Substitutions in a minibinder against a Clostridium 2',5' RNA ligase family protein

The binder covers a surface of strands and loops, rich in arginines, on a Clostridium protein of the 2',5' RNA ligase family. All structures and binding outcomes here are computed, not measured.

Target: MDRYVLVCLIEGKAEKFHDGLVSSVCQKFNKRRQKLPAHITLKAPFETDKISEMERVLEDFTAKRIKTPIKVSGFGKFRRDVIYMDVEVSQEAKEVHDELIEELIKIPWIEFKSNEGKDKVFHCTIVSRRIQDKFKEIWDYVNEHTYVFKLYFDNLSLYKWKDNTWVLYRKFKFREQ

Starting 72-residue binder: MTVAERRKLTEAEEDEGYEAFFQFLWDRGLLPYDPETGEILPAYPDDEAYDDAIILALRKYDWDDFLEAYLR

This is the structural model for those sequences.
């Protein structure tokens, strides 16, 4: 059994902004940075010895579809435990995501929880874990920043848990047009 | 229930409500960490599983519904 996670990577200028903000938060407040680069989680970590079944679904799925618009702006939180960059998916991106969930559910060993379905809150985490003690200060600091990035839901990326970190396993790109 | 349906809570009242809510979630086995000690459970070695557990817990029990019952 190996451990994987499925994400959409956020790349380019948005990735650089995220990396800079995460680094400044972690340095200023003495917090540990997350091990994945800027991303939107599509399927929470799972364990399998049959990853080739997932790879086939993702390969077929992306081969048939074009990238779809998303917008990343503003900040959100899950109470005092997670601070994130807010992700607004276009209607087209939402439809593609929901179709992906419908295809992934067909894999016999996959398990979806209620927060992972069609009513998912799309987000790109800045910081979590052990932030409760300084939450207000971190939240106020993060909100001193403003940004808007118009991007695309353009990839489905599998990371594998190895040696206590995430290593890119395989990236599937949607068509450009 | 929204803030418009009751008086605005003080910071201290929100802190007390938050602690009660997370203790309630912990007692039901829904948190990835012990709210009393801050210890993260071994089942959550990665950040993504931790964050997902928080999101799921907050989906199962609504903060505003809990707070309304708690303040009665």
């Amino acid at each position: 059994m190996d451990r994987y996670v499925l994400v959409c990577l956020i790349e380019g200028k948005a990735e650089k902004f995220h990396d800079g903000l995460v680094s400044s938060v972690c340095q200023k407040f003495n917090k540990r940075r997350q091990k994945l680069p800027a991303h939107i989680t599509l399927k929470a970590p799972f364990e399998t010895d049959k990853i080739s079944e997932m790879e086939r679904v993702l390969e077929d799925f992306t081969a048939k579809r074009i990238k779809t618009p998303i917008k990343v702006s503003g900040f959100g939180k899950f109470r005092r435990d997670v601070i994130y960059m807010d992700v607004e998916v276009s209607q087209e991106a939402k439809e593609v995501h929901d179709e992906l969930i419908e295809e992934l559910i067909k894999i016999p060993w996959i398990e979806f929880k209620s927060n992972e379905g069609k009513d998912k809150v799309f987000h790109c985490t800045i910081v979590s874990r052990r932030i409760q003690d300084k939450f207000k200060e971190i939240w106020d600091y993060v909100n001193e920043h403003t940004y808007v990035f118009k991007l695309y839901f353009d990839n489905l990326s599998l990371y594998k848990w190895k040696d206590n970190t995430w290593v890119l396993y395989r990236k599937f790109k949607f068509r450009e047009q | 229930m929204t803030v418009a349906e009751r008086r605005k809570l003080t910071e201290a009242e929100e802190d007390e409500g938050y602690e009660a809510f997370f203790q309630f979630l912990w007692d039901r086995g829904l948190l990835p960490y012990d709210p009393e000690t801050g210890e993260i459970l071994p089942a959550y070695p990665d950040d993504e599983a931790y964050d997902d557990a928080i999101i799921l817990a907050l989906r199962k029990y609504d903060w505003d519904d809990f707070l309304e019952a708690y303040l009665r």

Substituted residues are always the binder's, and the partners they touch are the target's.

Round 1 changes leucine 56 to asparagine and arginine 59 to glutamate in helix 3. Leu56 touches Lys113 and Asn115, while Arg59 touches Asn115 and forms a salt bridge with Asp119. The pair comes out ahead in the prediction and is kept. Asn56 retains both neighbors, and Glu59 trades Asp119 for Ser114 and a hydrogen bond to the Asn115 backbone. This polar patch may suit asparagine better than leucine, but neither substitution is tested alone.

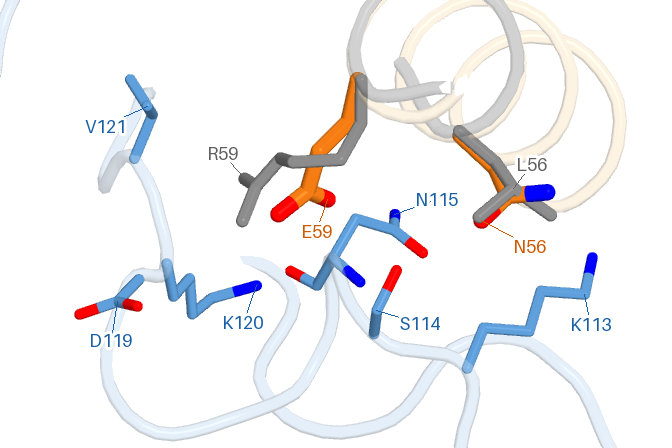
Leucine 56 to asparagine and arginine 59 to glutamate near Lys113 and Asn115, with old side chains gray, new ones orange and target residues blue. These views use one predicted model apiece and draw its polar contacts as dashes; the text goes by what most predictions agree on, which may be fewer bonds.

Round 2 changes tyrosine 18 to glutamate in helix 2 and glutamate 48 to tryptophan in helix 3. Tyr18 contacts Arg80 and Asp81; Glu48 nestles against residues including Leu36, His39 and Trp166. This is predicted to be very damaging. No reliable binding position emerges, possibly because tryptophan is too bulky for that pocket.

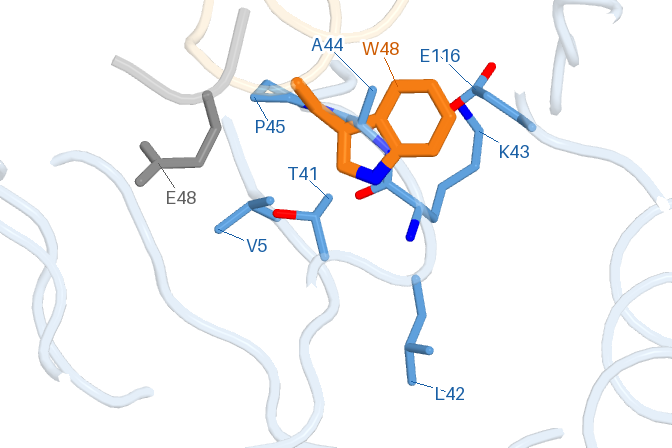
Glutamate 48 to tryptophan, overlaid on the earlier pose near Val5 and Thr41.

Round 3 changes phenylalanine 21 to tyrosine, aspartate 52 to glutamine and glutamate 59 back to arginine. Phe21 has no steady partner, Asp52 pairs with Lys113 but lies near the target's Glu116, and Glu59 touches Ser114 and Asn115. The trio is expected to enhance affinity and becomes the best design so far. Tyr21 still lacks a steady partner, Gln52 rests on Ala44, and Arg59 hydrogen-bonds to Asn115 and the Asp119 backbone. Relief of repulsion from Glu116 may contribute.

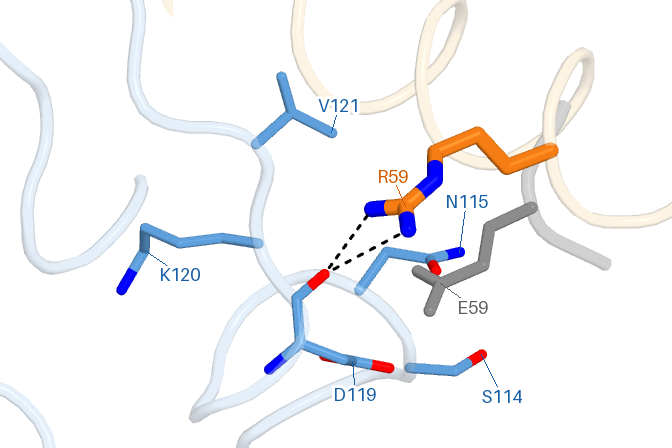
Glutamate 59 to arginine beside Asn115 and Asp119.

Round 4 changes tyrosine 50 to alanine, aspartate 51 to asparagine and arginine 59 to methionine, all in helix 3. Tyr50 lies against Arg129, Asp51 hydrogen-bonds to Gln34 and Ser128, and Arg59 to Asn115 and Asp119. The variant falls far behind in the prediction. Its placement is uncertain, but losing a ring, a carboxylate and hydrogen bond donors together is plausibly costly.

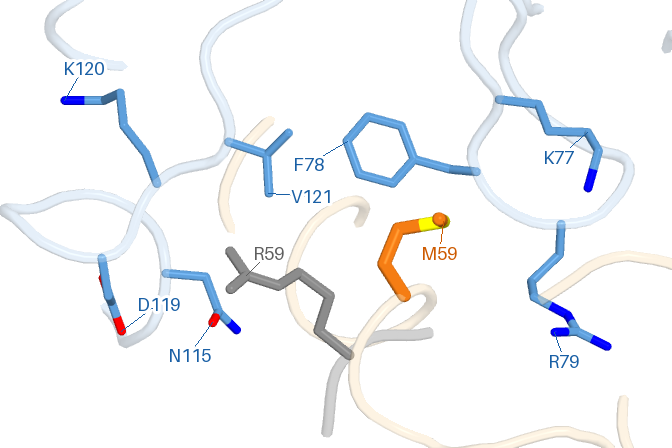
Arginine 59 to methionine, overlaid on the earlier pose near Asn115 and Asp119.

Round 5 changes leucine 58 to tyrosine, arginine 59 to glutamate and, in helix 4, tryptophan 63 to phenylalanine. Leu58 touches Phe78, Arg79 and Asp81, Arg59 holds Asn115 and Asp119, and Trp63 leans on Arg79. Affinity is expected to drop sharply. Tyr58 hydrogen-bonds to Asp81 but leaves Phe78, Glu59 loses the arginine's hydrogen bonds, and Phe63 keeps Arg79. Tyrosine may fit here less neatly than leucine.

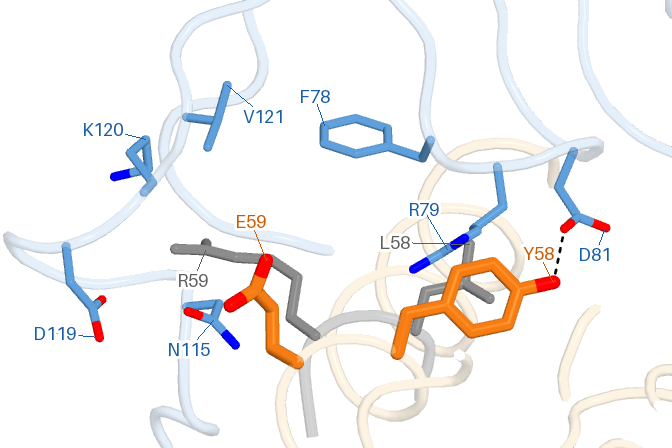
Leucine 58 to tyrosine and arginine 59 to glutamate near Phe78, Asp81 and Asn115.

Round 6 changes tyrosine 33 to glutamate in the binder's long loop and aspartate 47 to histidine in helix 3. Tyr33 touches Arg130, and Asp47 forms salt bridges with Arg32 and Arg129. The combination is expected to hurt badly. Glu33 pairs with Arg130, but His47 touches its arginines without either bridge, suggesting that they need an acidic partner.

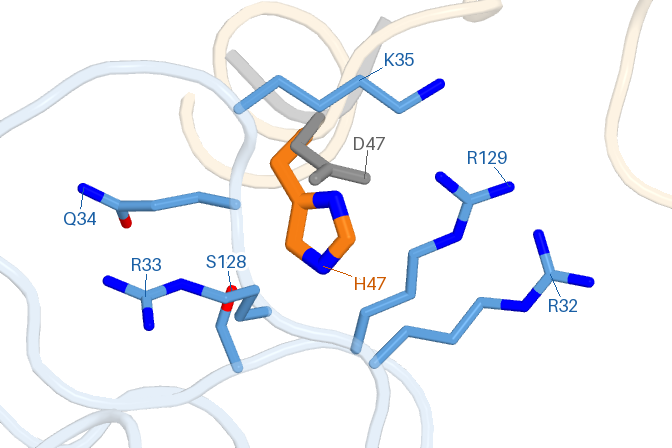
Aspartate 47 to histidine beside Arg32 and Arg129.

Round 7 changes phenylalanine 22 to histidine, aspartate 46 to lysine and leucine 58 to glutamate. Phe22 and Leu58 both touch Asp81, while Asp46, in the loop, pairs with Arg3 and rests on Trp161 and Trp166. The prediction puts this far behind. No dependable complex is modelled; Lys46 could repel Arg3, and Glu58 could repel Asp81.

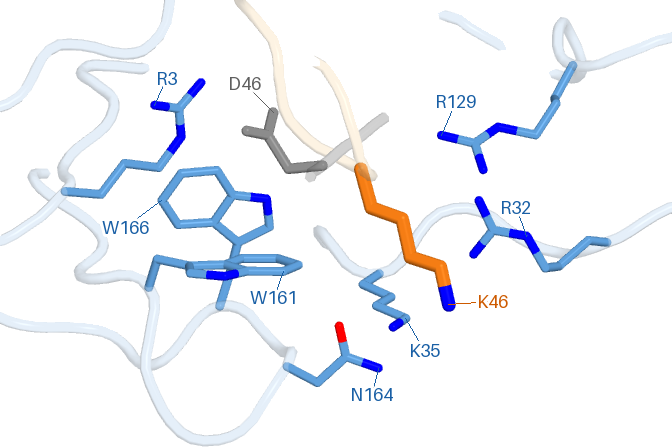
Aspartate 46 to lysine, overlaid on the earlier pose near Arg3 and Trp161.

Round 8 changes glutamate 14 to glutamine in helix 2 and aspartate 46 to tyrosine. The two acids pair with Arg80 and Arg3, respectively. A large loss of affinity is predicted. The binder cannot be placed reliably, perhaps because neither neutral replacement can form a salt bridge.

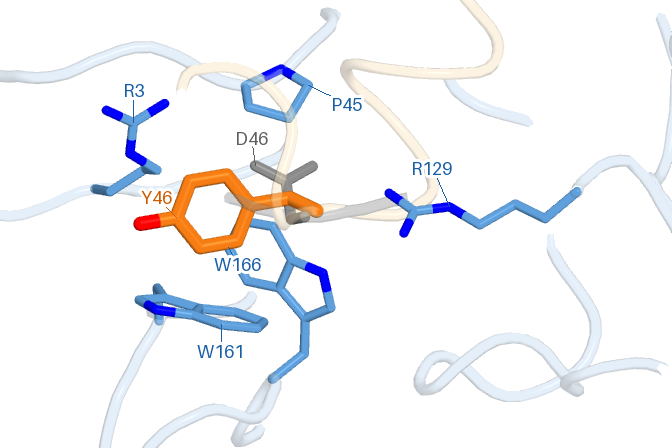
Aspartate 46 to tyrosine near Arg3, Trp161 and Trp166.

Round 9 changes glutamate 48 to aspartate and isoleucine 55 to valine. Glu48 touches the target's Leu36, His39 and Pro45 and hydrogen-bonds to His39 and Thr41; Ile55 meets Phe78. The pair is predicted to be strongly damaging. Val55 keeps Phe78 and Asp48 keeps the hydrogen bonds, but packing against Leu36 and His39 disappears. The shorter acid probably underfills the pocket.

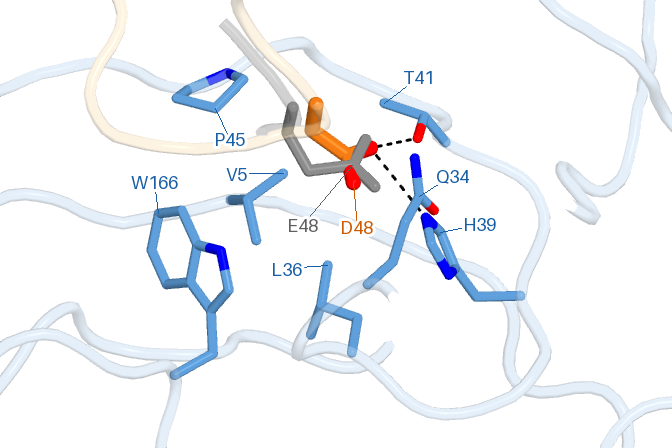
Glutamate 48 to aspartate among Leu36, His39 and Thr41.

Round 10 changes tyrosine 18 to aspartate, leucine 58 to tyrosine and tryptophan 63 to phenylalanine. All three touch Arg79, and Tyr18 also reaches Arg80, Asp81 and Gln132. The variant comes out behind in the prediction. Asp18 pairs with Arg79 and Arg80, Tyr58 hydrogen-bonds to Asp81, and Phe63 stays on Arg79. The binder's Asp15 loses its bridge to Arg80, however, so the two acids may compete.

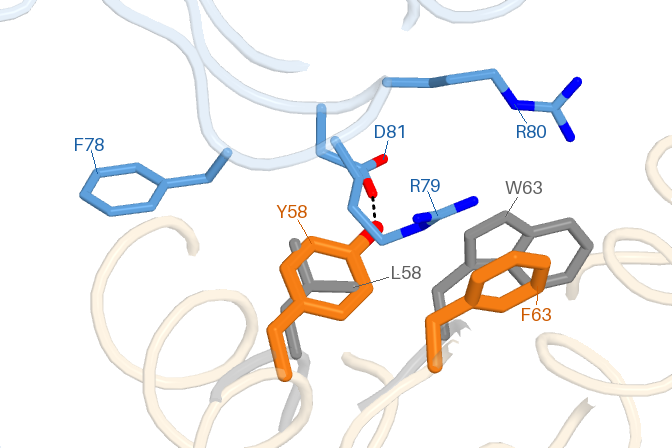
Leucine 58 to tyrosine and tryptophan 63 to phenylalanine near Arg79 and Asp81.

Round 11 changes tyrosine 44 to phenylalanine, glutamate 48 to aspartate and glutamine 52 to aspartate. Tyr44, in the loop, has no steady partner, Glu48 occupies its pocket, and Gln52 touches Ala44. These are expected to reduce affinity greatly. The Phe44 backbone bonds to Arg129 and Asp52 pairs with Lys113, but Asp48 again loses Leu36, and an acid returns beside Glu116. Either drawback could explain the result.

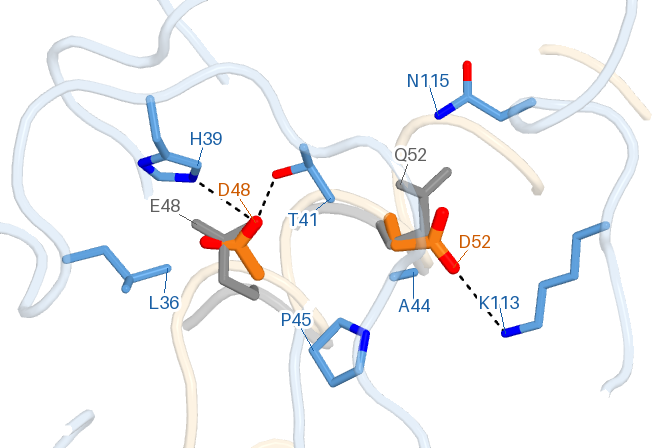
Glutamate 48 to aspartate and glutamine 52 to aspartate near His39 and Lys113.

Round 12 changes aspartate 47 to tyrosine and tyrosine 50 to arginine. Both contact Arg129, and Asp47 also pairs with Arg32. The predicted damage is severe. No trustworthy arrangement appears, and removing an acid while adding a base beside these arginines is a likely cause.

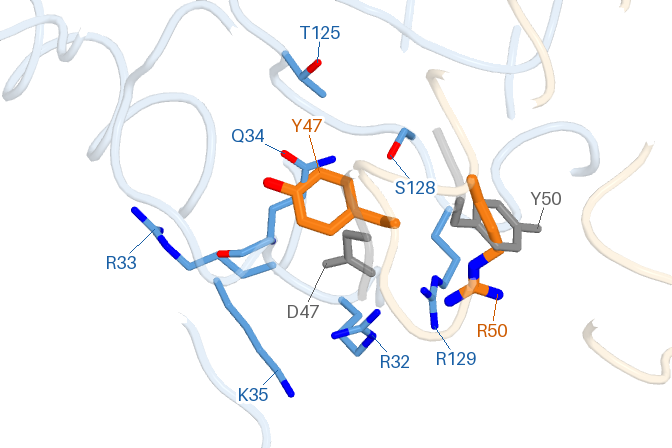
Aspartate 47 to tyrosine and tyrosine 50 to arginine, overlaid on the earlier pose near Arg32 and Arg129.

Round 13 changes proline 45 to alanine, glutamate 48 to aspartate and alanine 49 to aspartate. The binder's Pro45 touches Arg3, while Glu48 and Ala49 touch the target's own Pro45. This lands far behind in the prediction. The Ala45 backbone bonds to Arg129, and Asp49 takes over the Arg3 bridge from the binder's Asp46. Asp48 misses Leu36 once more, making it a recurring suspect, though never tested alone.

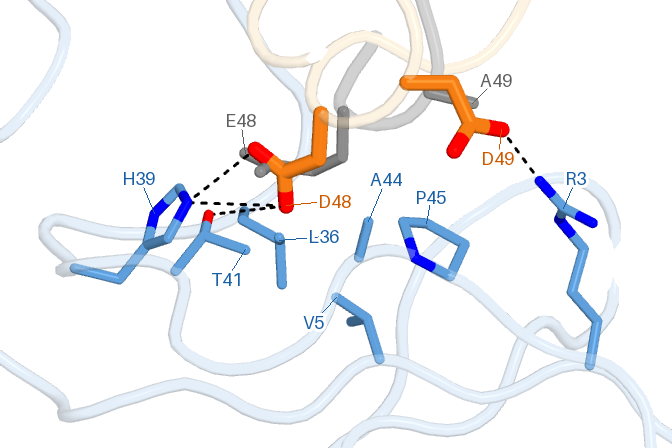
Glutamate 48 to aspartate and alanine 49 to aspartate near Arg3 and Leu36.

Round 14 changes arginine 59 to glutamate and tryptophan 63 to phenylalanine. Arg59 bonds to Asn115 and Asp119, and Trp63 covers Arg79. The pair is expected to hurt. Glu59 merely touches Asn115, and Phe63 offers Arg79 a smaller ring. Since Glu59 is part of the predicted gain in round 1, the ring may matter. Adding Tyr58, as in round 5, deepens the predicted loss.

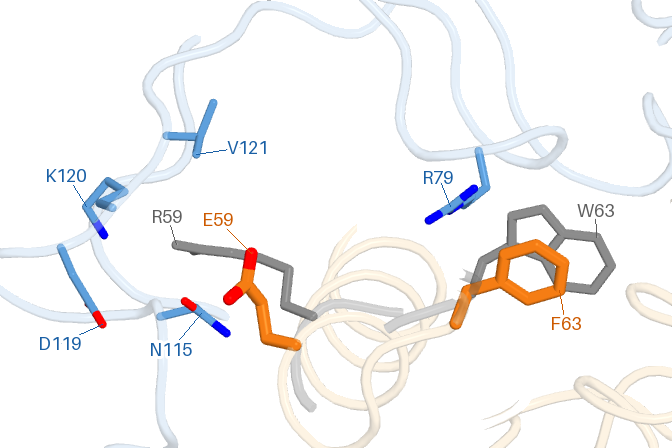
Arginine 59 to glutamate and tryptophan 63 to phenylalanine near Asn115 and Arg79.

Round 15, still building on round 3, changes tyrosine 18 to glutamine and arginine 59 to histidine. Tyr18 contacts Arg79, Arg80, Asp81 and Gln132; Arg59 bonds to Asn115 and Asp119. This is predicted to be advantageous and is carried forward. Gln18 hydrogen-bonds to Arg79, His59 to Ser114, and the binder's Tyr33 regains Asp81. These polar contacts may outweigh those lost, though the credit cannot be divided.

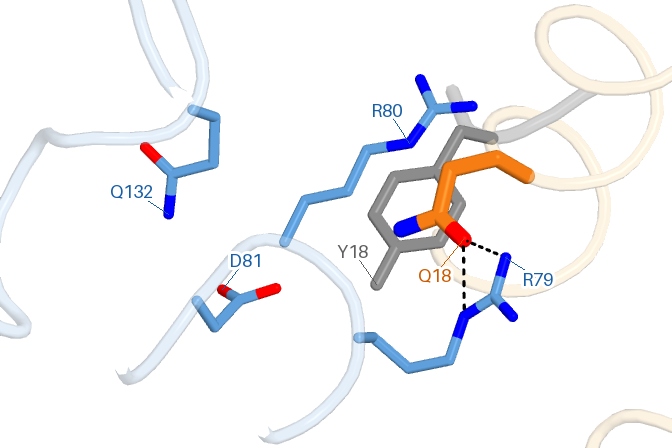
Tyrosine 18 to glutamine beside Arg79, Arg80 and Asp81.

Round 16 changes aspartate 46 to glutamate and aspartate 51 to serine. Asp46 pairs with Arg3 and bonds through its backbone to Arg129; Asp51 hydrogen-bonds to Gln34, Thr125 and Ser128. Against the best design so far, much lower affinity is expected. Glu46 keeps Arg3 but loses Arg129, and Ser51 reaches only Ser128, so a thinner hydrogen bond network is probably responsible.

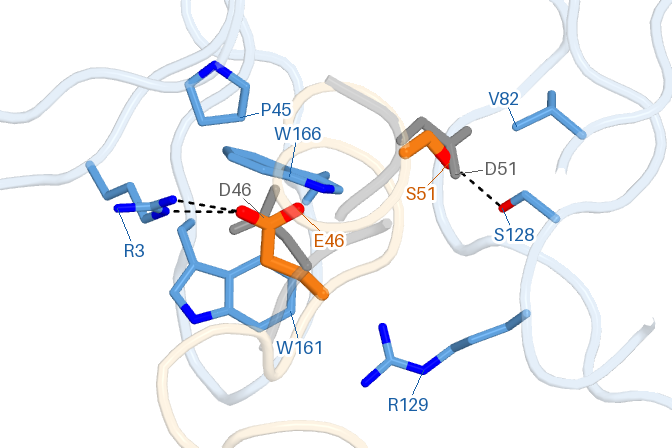
Aspartate 46 to glutamate and aspartate 51 to serine near Arg3 and Ser128.

The best design overall comes from round 15 and is far ahead of the start in the prediction. It differs by Gln18, Tyr21 (now touching Arg79), Gln52, Asn56 and His59.

Final sequence: MTVAERRKLTEAEEDEGQEAYFQFLWDRGLLPYDPETGEILPAYPDDEAYDQAIINALHKYDWDDFLEAYLR

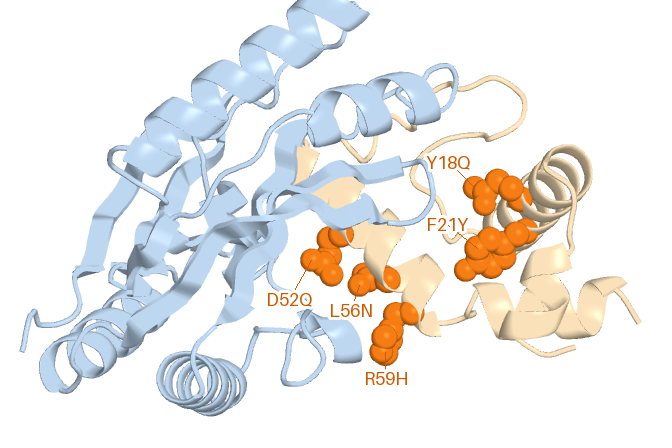
The final complex, with the target pale blue, the binder pale orange and side chains that differ from the start as orange spheres.

The predictions favor an acidic core on the binder: Asp46 for Arg3, Asp47 for Arg32 and Arg129, the full length of Glu48 for the Leu36 and His39 pocket, and Asp51 for Gln34, Thr125 and Ser128. Around it, they favor keeping Tyr50 on Arg129, aliphatic Ile55 and Leu58 on Phe78, and Trp63 on Arg79, with polar, largely neutral side chains at binder positions 18, 52, 56 and 59. They argue against resizing or neutralizing the core acids, putting positive charge near the target's arginines, using tyrosine at 58, or placing an acid beside the target's Glu116. Because the substitutions come in groups, these single-position preferences remain inferences.